Interviewer: The site on this target is mostly greasy: prolines and branched aliphatic side chains, largely on helices, with a lysine and a glutamate among them. What problem does that pose for a binder?

Designer: Nonpolar side chains have to cover that surface closely, because it offers few polar groups to pair with. The two charges need care too: each can attract an opposite charge or repel a like one.

Interviewer: The target is a thioredoxin domain-containing protein from a eukaryote, and the binder is a nanobody. Here are both chains, numbered sequentially from the first residue shown.

Target: MSKIVRVPSPAEFDSIMADLADEPLVFVVFISSVAPETGETWCPDCVIADPVIRKTVFELKNAILVECPVGSRDEYKNRPEHPYRVHPKIQLRAIPTLMRWKGDGPVGTPLVEEGCLVPEDIHKLAEL

Starting nanobody: EVQLVESGGGLVQAGGSLRLSCVASGILSEDAVLAWYRQPPGNERDWVATIFREYSSYADSVKGRFTVSRDNAKNTLYLQMNSLEPEDTATYYCWDLLKNIWGQGTLVTVSS

Computed backbone of the complex, before any changes:
Amino acid sequence: MSKIVRVPSPAEFDSIMADLADEPLVFVVFISSVAPETGETWCPDCVIADPVIRKTVFELKNAILVECPVGSRDEYKNRPEHPYRVHPKIQLRAIPTLMRWKGDGPVGTPLVEEGCLVPEDIHKLAEL
Amino acid sequence: EVQLVESGGGLVQAGGSLRLSCVASGILSEDAVLAWYRQPPGNERDWVATIFREYSSYADSVKGRFTVSRDNAKNTLYLQMNSLEPEDTATYYCWDLLKNIWGQGTLVTVSS
């Protein structure tokens, strides 16, 4: 059964992913945070990618989608020190970014921005 | 069965414009994810544009020239194609991604 796991902040990423290390089919998506007062996201590309990624991943057997909000626009934009940007196995450069995660690190080529809108490429990641 | 039907293709000179339509036989959900793909002769289908609610995204090769839009009252998806180039020659397909329903395509030929 496919499910979603939420990483509330970058500080929790490594411990959460360690708990998933034995899971066979894990995807990680980096997205903008939703403003708590308005419910709005600051990343339009993330809004359009969300239904595509969810639909495509949930069609896979026993997939886990790990959602990783990067924070507010001010916490992320023009912040080279952002924990996901400096993380040695992530090195996030844009959102949305979708990665296949296997064991202790990513496999394959991450899907970046509009690359997240192509279900065939998500399936290719699933097969690695 | 719900069907998608593209129209508006044809022969156009380079630099010209065309507007493609994709009409659904049933009601398109306001939350549908709708896309245009194209298949150049002898090649695989390539993504062109996607629209979800008021948000749209485009392949780099068409940014600034193509505009995707929808009219929910008419259950219709549009692709406005401006400044057409011979490399835009392809069969254009619309796709309801969430239902996995494709249209049968409309041919666009851009001549030099």
């Amino acid at each position: 059964m496919s499910k979603i796991v939420r990483v509330p902040s970058p500080a929790e990423f490594d411990s959460i992913m360690a708990d998933l290390a034995d899971e066979p089919l894990v995807f990680v998506v980096f997205i903008s945070s939703v403003a708590p007062e308005t419910g709005e996201t600051w990343c339009p590309d993330c809004v359009i990618a969300d239904p595509v990624i969810r639909k495509t991943v949930f069609e896979l057997k026993n997939a886990i989608l790990v959602e990783c909000p990067v924070g507010s626009r001010d916490e992320y934009k023009n912040r080279p020190e952002h924990p996901y940007r400096v993380h040695p196995k992530i090195q996030l450069r844009a959102i949305p970014t979708l990665m296949r995660w296997k064991g202790d690190g990513p496999v394959g080529t991450p899907l970046v921005e509009e690359g997240c809108l192509v279900p065939e490429d998500i399936h290719k990641l699933a097969e690695l | 069965e719900v069907q998608l039907v593209e129209s508006g293709g044809g022969l156009v000179q380079a630099g010209g414009s065309l507007r493609l339509s994709c009409v659904a036989s049933g009601i398109l959900s306001e939350d549908a994810v709708l896309a245009w793909y194209r298949q150049p002769p002898g090649n695989e289908r390539d993504w062109v544009a996607t629209i979800f609610r008021e948000y749209s995204s485009y392949a780099d090769s068409v940014k600034g020239r193509f505009t995707v839009s929808r009219d929910n009252a008419k259950n219709t998806l549009y692709l406005q194609m401006n400044s057409l180039e011979p490399e835009d020659t392809a069969t254009y397909y619309c796709w309801d991604l969430l239902k996995n329903i494709w249209g049968q395509g409309t041919l666009v030929t851009v001549s030099s």

Designer: Everything we say about binding is a prediction drawn from modelled structures, not a measurement. In the starting model, CDR2 covers target Pro44, Val47, Ile48 and Pro51, while CDR3 reaches Val52, Lys55 and Pro119. Framework Trp47 sits against Glu114 and Leu117.

Interviewer: Take p.Ser57Ala in CDR2. Ser57 lies lightly against target Asp45, Ile48, Glu114 and Leu117. Is this mutation likely to be harmful to binding?

Designer: No, likely beneficial, and by a large margin over the starting design, so it becomes the current lead. Ala57 keeps the light contacts with Ile48, Glu114 and Leu117 but not Asp45. A plausible reason is that a small nonpolar side chain suits these mostly greasy neighbours better than a hydroxyl.

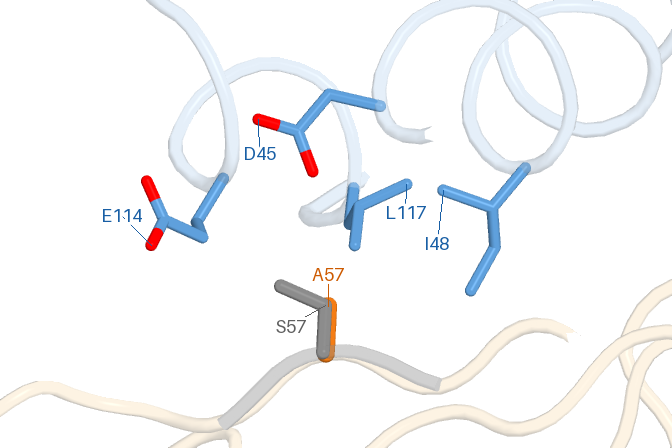
Binder p.Ser57Ala near target Asp45, Ile48, Glu114 and Leu117, with the old side chain gray, the new one orange and the target blue. Here and below, any dashes link polar atoms that lie close in one sampled model; the text follows the consensus of the predictions, so the two can differ.

Interviewer: Next door is Ser56, which only grazes target Ile48. Suppose p.Ser56Glu were introduced into the binder. What would happen to its binding?

Designer: It would probably weaken, and severely, so Ser56 stays. The variant has no reliable predicted placement on the target, hence no new contacts to describe. Glutamate is larger than serine and brings a charge close to a nonpolar isoleucine, which may be what the site rejects.

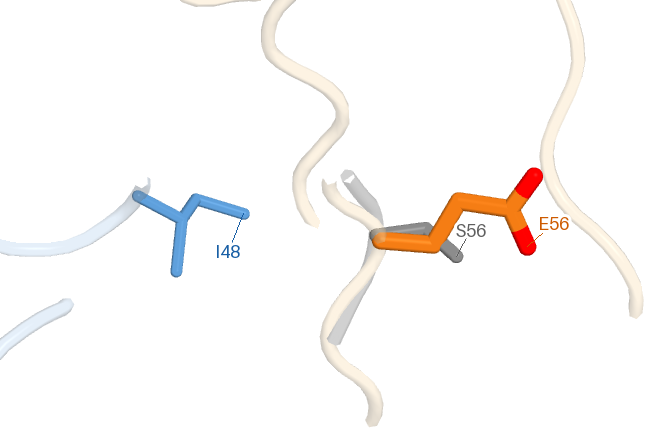
Binder p.Ser56Glu, laid onto the earlier design's pose, beside target Ile48.

Interviewer: Now a pair, p.Tyr55Phe/p.Asn100Gln. Tyr55 rests on target Pro44 and Val47; Asn100, in CDR3, has no steady contact with the target. Should this pair be avoided?

Designer: Yes, predicted binding drops sharply, and neither mutation is kept. The model loses its dependable docked arrangement. Phenylalanine keeps the ring but gives up tyrosine's hydroxyl, while glutamine is longer than asparagine. Either change could matter, and the pair cannot say which does.

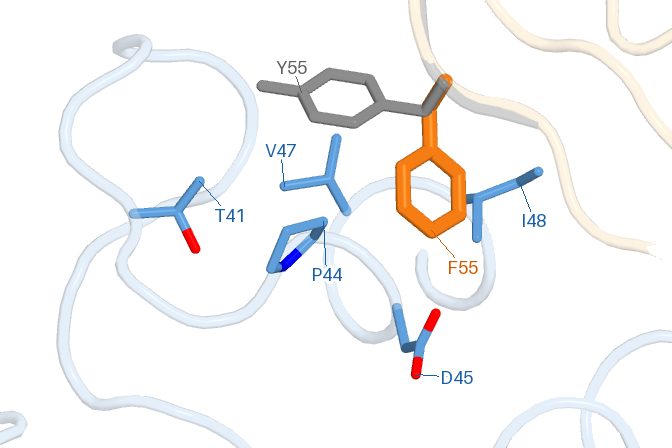
Binder p.Tyr55Phe, laid onto the earlier design's pose, near target Thr41, Pro44, Asp45, Val47 and Ile48.

Interviewer: What about p.Glu54Lys? Glu54 is in CDR2 but makes no steady target contact. Is reversing its charge likely to be harmful to binding?

Designer: No, likely neutral. The variant scarcely differs from the current lead, which is left unchanged. Lys54 makes no steady contact either, so the charge probably sits too far from the target to count for much.

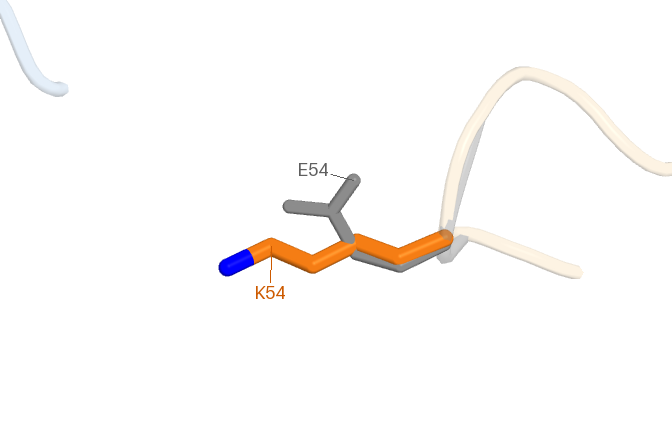
Binder p.Glu54Lys, with no target residue close enough to be drawn.

Interviewer: Suppose p.Tyr55Ser/p.Leu97Gln were introduced. Tyr55 covers target Pro44 and Val47. Leu97, in CDR3, sits against Val52, Lys55 and Pro119, and its backbone hydrogen-bonds to Lys55. What would happen to binding?

Designer: It would probably weaken a great deal, so both original residues remain. No trustworthy bound pose emerges. The pair swaps an aromatic and an aliphatic side chain for polar ones, which likely costs nonpolar cover, though the two losses cannot be separated.

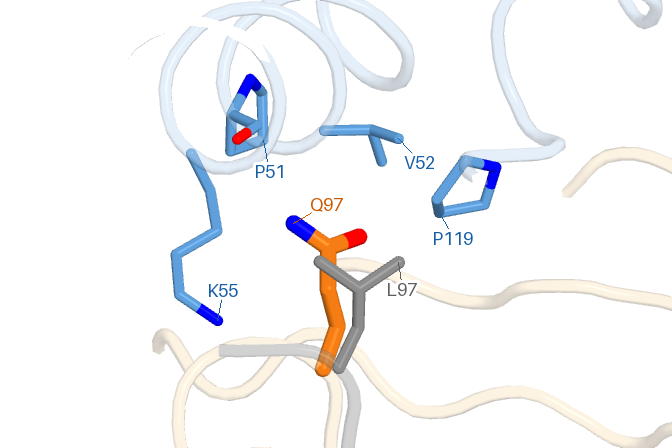
Binder p.Leu97Gln, laid onto the earlier design's pose, near target Pro51, Val52, Lys55 and Pro119.

Interviewer: Phe52, in CDR2, lies across target Val47, Ile48 and Pro51. Should p.Phe52Val be avoided?

Designer: Yes, binding is predicted to drop steeply, and Phe52 is retained. The variant's position on the target becomes uncertain. Valine is still nonpolar, but it is much smaller and has no ring, so it probably covers too little of this patch.

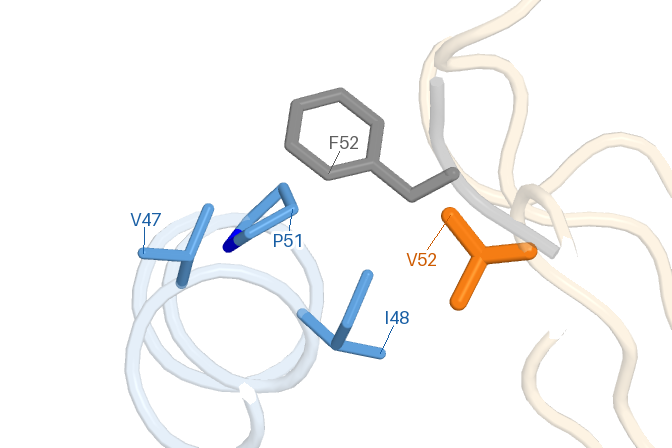
Binder p.Phe52Val near target Val47, Ile48 and Pro51.

Interviewer: Consider p.Thr50Tyr/p.Tyr58Lys. Thr50 packs against target Ile48, and Tyr58 lightly meets Glu114; both are in CDR2. Is the pair likely to be harmful to binding?

Designer: Yes, likely very harmful, so the current lead carries on without it. The predicted complex is no longer well defined. Tyrosine may be too bulky where threonine fits. Lysine could in principle attract Glu114, but any such gain does not rescue the pair.

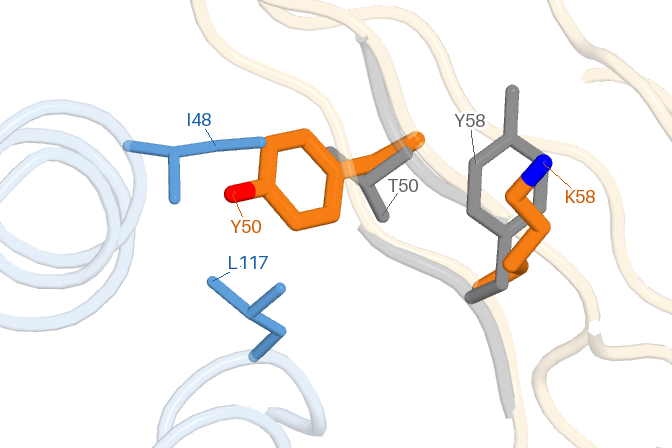
Binder p.Thr50Tyr/p.Tyr58Lys, laid onto the earlier design's pose, near target Ile48 and Leu117.

Interviewer: Back to Asn100, which has no steady target contact. Suppose p.Asn100Phe were introduced on its own. What would happen to binding?

Designer: It would probably weaken markedly, and Asn100 is kept. The model gives no firm placement for the variant. The contacts don't explain this, since asparagine was not holding the target. Phenylalanine's extra bulk may disturb the loop or its surroundings, but that is only an inference.

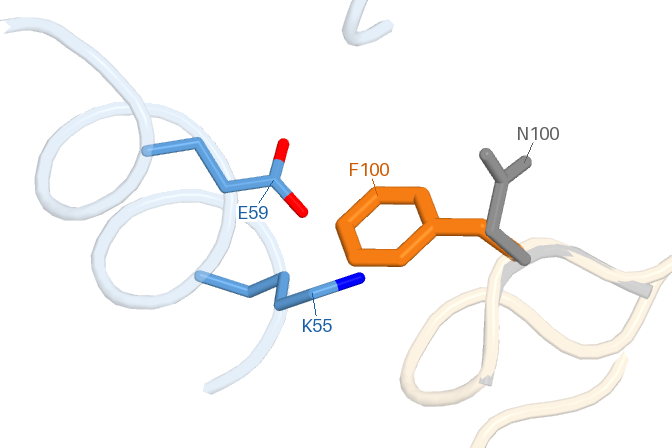
Binder p.Asn100Phe, laid onto the earlier design's pose, near target Lys55 and Glu59.

Interviewer: Should p.Tyr55Gln/p.Tyr58Lys be avoided? Tyr55 covers Pro44 and Val47 on the target, and Tyr58 just reaches Glu114.

Designer: Yes, predicted binding falls far below that of the current lead, which stands. The interface cannot be placed with confidence. Both mutations remove an aromatic ring, a likely loss on a greasy surface, but their shares of the damage are unknown.

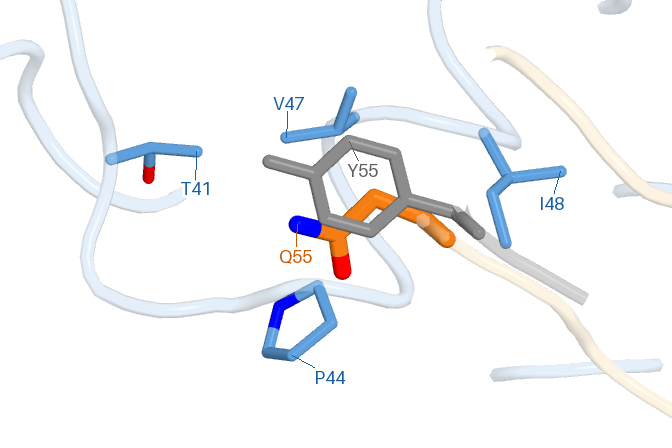
Binder p.Tyr55Gln near target Thr41, Pro44, Val47 and Ile48.

Interviewer: Ser56 again, with its slight contact to Ile48, but this time p.Ser56Trp. Is a large aromatic here likely to be harmful to binding?

Designer: Yes, likely harmful, and strongly so; serine stays. The docked position is again unreliable. Tryptophan is uncharged, so charge cannot be the whole story at this position. Tryptophan and glutamate are both larger than serine, which suggests that space is limited.

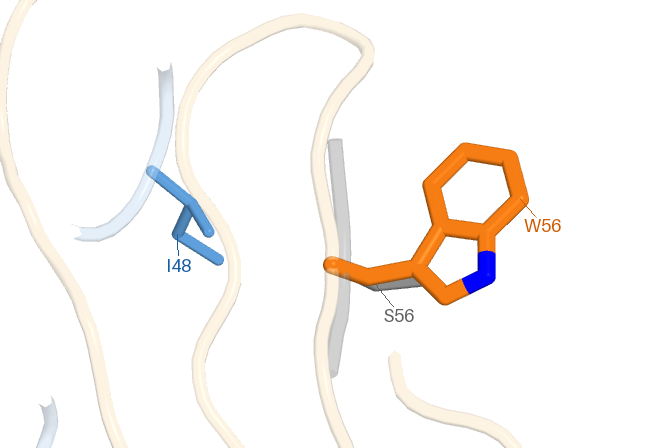
Binder p.Ser56Trp, laid onto the earlier design's pose, beside target Ile48.

Interviewer: Suppose p.Arg53Met/p.Leu98Glu were introduced. Arg53 has no steady target contact. Leu98, in CDR3, packs on Lys55, and its backbone hydrogen-bonds to that lysine. What would happen?

Designer: Binding would probably weaken severely, so neither mutation is carried forward. No convincing pose survives. Glutamate might be expected to attract Lys55, yet the pair fails. Losing leucine's nonpolar surface is a possible cause, but p.Arg53Met is not isolated.

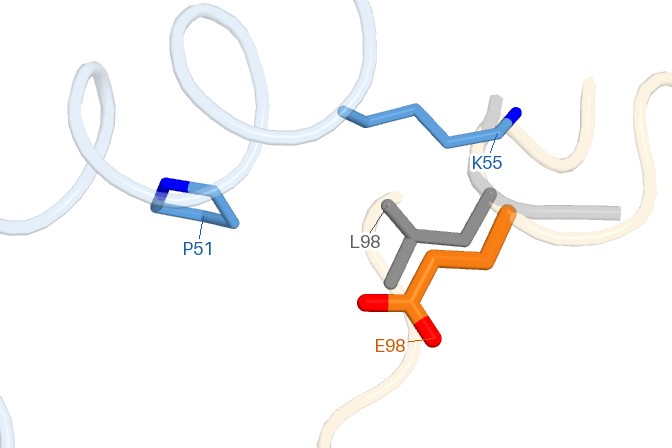
Binder p.Leu98Glu, laid onto the earlier design's pose, near target Pro51 and Lys55.

Interviewer: Leu98 also appears in p.Leu98Phe/p.Lys99Leu. It has the same packing and backbone hydrogen bond to Lys55, while Lys99 has no steady target contact. Should this pair be avoided?

Designer: No, it is predicted to boost binding clearly, and the pair joins p.Ser57Ala in the new current lead. Phe98 packs on both Pro51 and Lys55, though the backbone hydrogen bond is gone. Leu99 still has no steady contact. Elsewhere, Tyr55 now also packs on Ile48, while Leu97 loses Pro119. The broader aromatic side chain probably helps at 98, but the gain belongs to the pair.

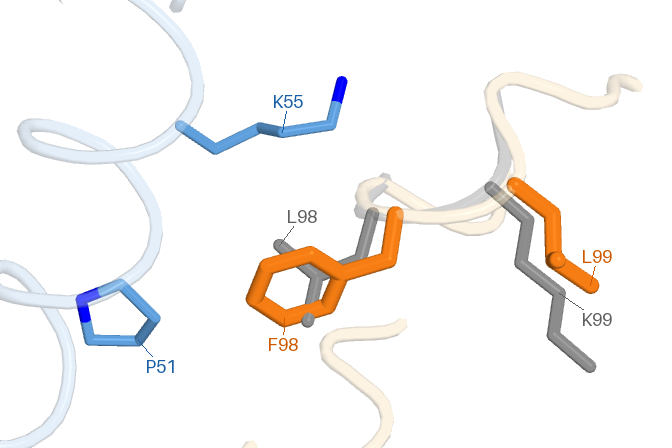
Binder p.Leu98Phe/p.Lys99Leu near target Pro51 and Lys55.

Interviewer: With that lead, return to Phe52, still resting on Val47, Ile48 and Pro51. Is p.Phe52Leu likely to be harmful to binding?

Designer: Yes, likely harmful, though less drastically than valine was, and Phe52 remains. Leu52 holds Ile48 and Pro51 but loses Val47, and Tyr55 lets go of Ile48. Leu97 gains a backbone hydrogen bond to Lys55, which evidently does not compensate. Leucine is nonpolar but lacks the ring, probably leaving thinner cover.

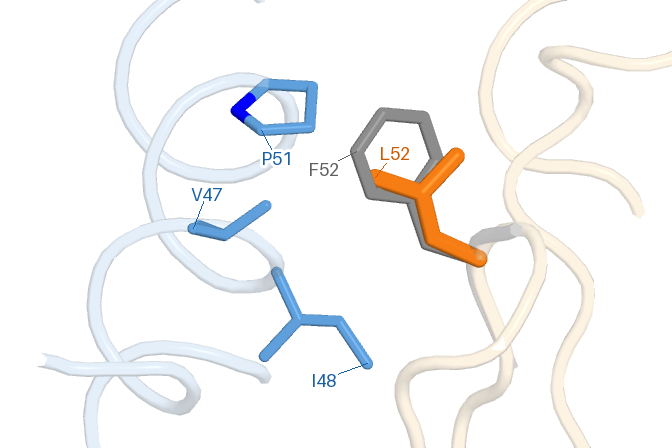
Binder p.Phe52Leu near target Val47, Ile48 and Pro51.

Interviewer: Suppose p.Ile51Leu/p.Phe52Met were introduced. Ile51 brushes target Ile48, and Phe52 covers Val47, Ile48 and Pro51. What would happen to binding?

Designer: It would probably weaken heavily, leaving the current lead in place. The variant has no settled predicted interface. Methionine again removes the ring at 52, which likely hurts, but the reshaped side chain at 51 may contribute too.

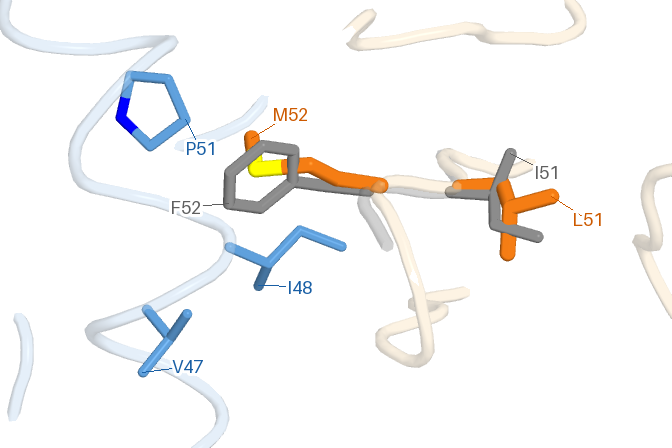
Binder p.Ile51Leu/p.Phe52Met, laid onto the earlier design's pose, near target Val47, Ile48 and Pro51.

Interviewer: Ile51 alone, then, with its slight contact to Ile48. Should p.Ile51Asp be avoided?

Designer: Yes, binding is predicted to drop greatly, and isoleucine stays. The bound arrangement can't be trusted. Aspartate replaces a nonpolar side chain with a charged one, likely a poor match beside Ile48.

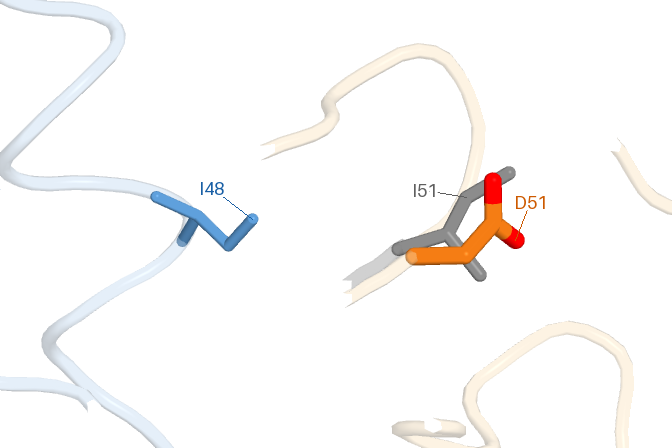
Binder p.Ile51Asp, laid onto the earlier design's pose, beside target Ile48.

Interviewer: Now p.Phe52Asn/p.Ala57Gly. Phe52 has its usual trio of Val47, Ile48 and Pro51; Ala57 lightly touches Ile48, Glu114 and Leu117. Is the pair likely to be harmful to binding?

Designer: Yes, likely very harmful, so both residues are retained. The predicted binding mode falls apart. Asparagine is polar and has no ring, a probable handicap on this patch, but the glycine change came with it and its share is unclear.

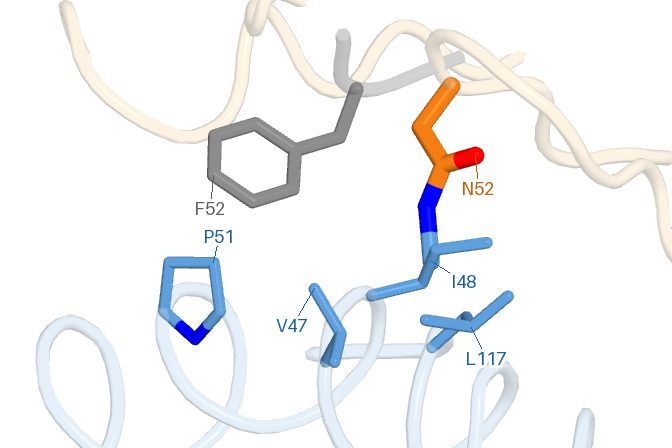
Binder p.Phe52Asn near target Val47, Ile48, Pro51 and Leu117.

Interviewer: Suppose p.Phe52Tyr were introduced instead, at the same three-residue patch. What would happen to binding?

Designer: Probably little change at all, and the current lead keeps phenylalanine. Tyr52 packs on the same Val47, Ile48 and Pro51. The aromatic ring is preserved, and the added hydroxyl seems to be tolerated.

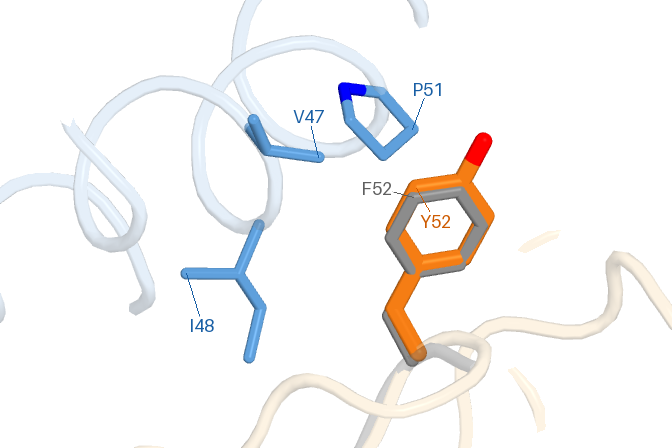
Binder p.Phe52Tyr near target Val47, Ile48 and Pro51.

Interviewer: And p.Val33Phe/p.Tyr55Met? Val33, in CDR1, packs on Pro51; Tyr55 covers Pro44, Val47 and Ile48. Should the pair be avoided?

Designer: Yes, predicted binding drops far below the current lead, which is unchanged. No dependable pose remains. Phenylalanine may be too large at 33, and methionine gives up the ring at 55, but the pair leaves the cause open.

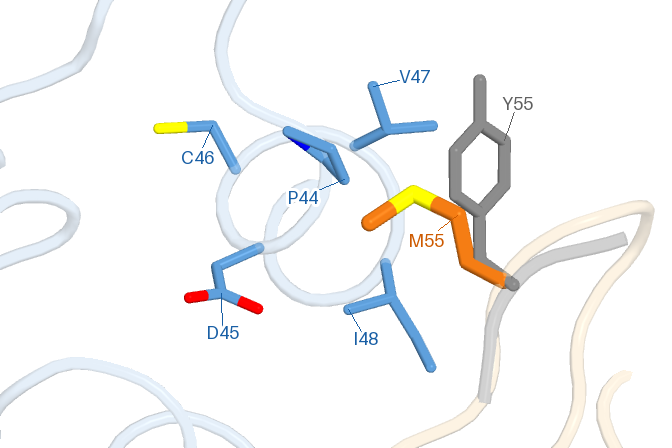
Binder p.Tyr55Met, laid onto the earlier design's pose, near target Pro44, Asp45, Cys46, Val47 and Ile48.

Interviewer: Which design is best overall?

Designer: The one carrying p.Ser57Ala/p.Leu98Phe/p.Lys99Leu, predicted to bind far better than the start.

Final nanobody: EVQLVESGGGLVQAGGSLRLSCVASGILSEDAVLAWYRQPPGNERDWVATIFREYSAYADSVKGRFTVSRDNAKNTLYLQMNSLEPEDTATYYCWDLFLNIWGQGTLVTVSS

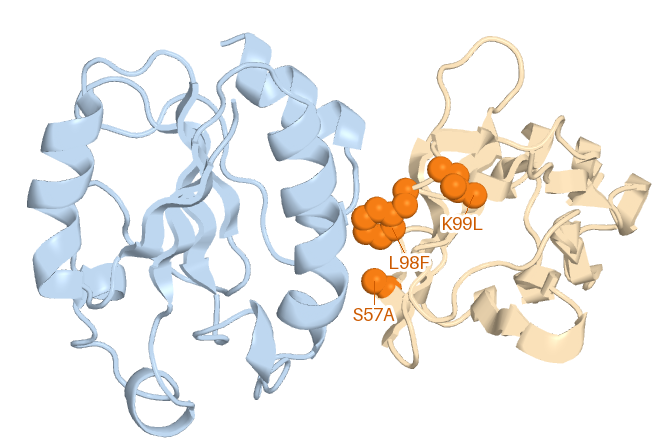
The whole final complex, with the target pale blue, the nanobody pale orange and the side chains changed from the start shown as orange spheres.

Interviewer: So what does this target want from a binder?

Designer: The predictions favor a snug, largely nonpolar surface. At 52 the need is clearest: an aromatic ring over Val47, Ile48 and Pro51, with phenylalanine and tyrosine about equal and leucine or valine worse. Tyrosine at 55 covers Pro44, Val47 and Ile48, and every replacement tried there fails, though always alongside another mutation.

Around them, the predictions favor small residues: alanine over serine at 57, and serine over glutamate or tryptophan at 56. Position 51 should not carry aspartate. Val33 and Thr50 pack on Pro51 and Ile48; larger aromatics there appear only in failing pairs, so caution is reasonable rather than proven.

In CDR3, Phe98 against Pro51 and Lys55 looks favorable, with its credit shared with Leu99. Leu97 packs on Val52 and Lys55, and Trp95 on Pro119; keeping both nonpolar is sensible, though 95 is untested and 97 changed only in a pair. Asn100 is best left alone, even without a contact to explain it.

At the edge, framework Trp47 covers Glu114, Leu117 and Val118, and Lys63 forms a salt bridge with Glu114. Asp60 places a like charge near that glutamate, so adding more negative charge there looks unwise, though no variant tests it. Position 54, away from the target, tolerates either charge. Above all, avoid trading the central rings for small or polar side chains, or crowding the tight spots between them.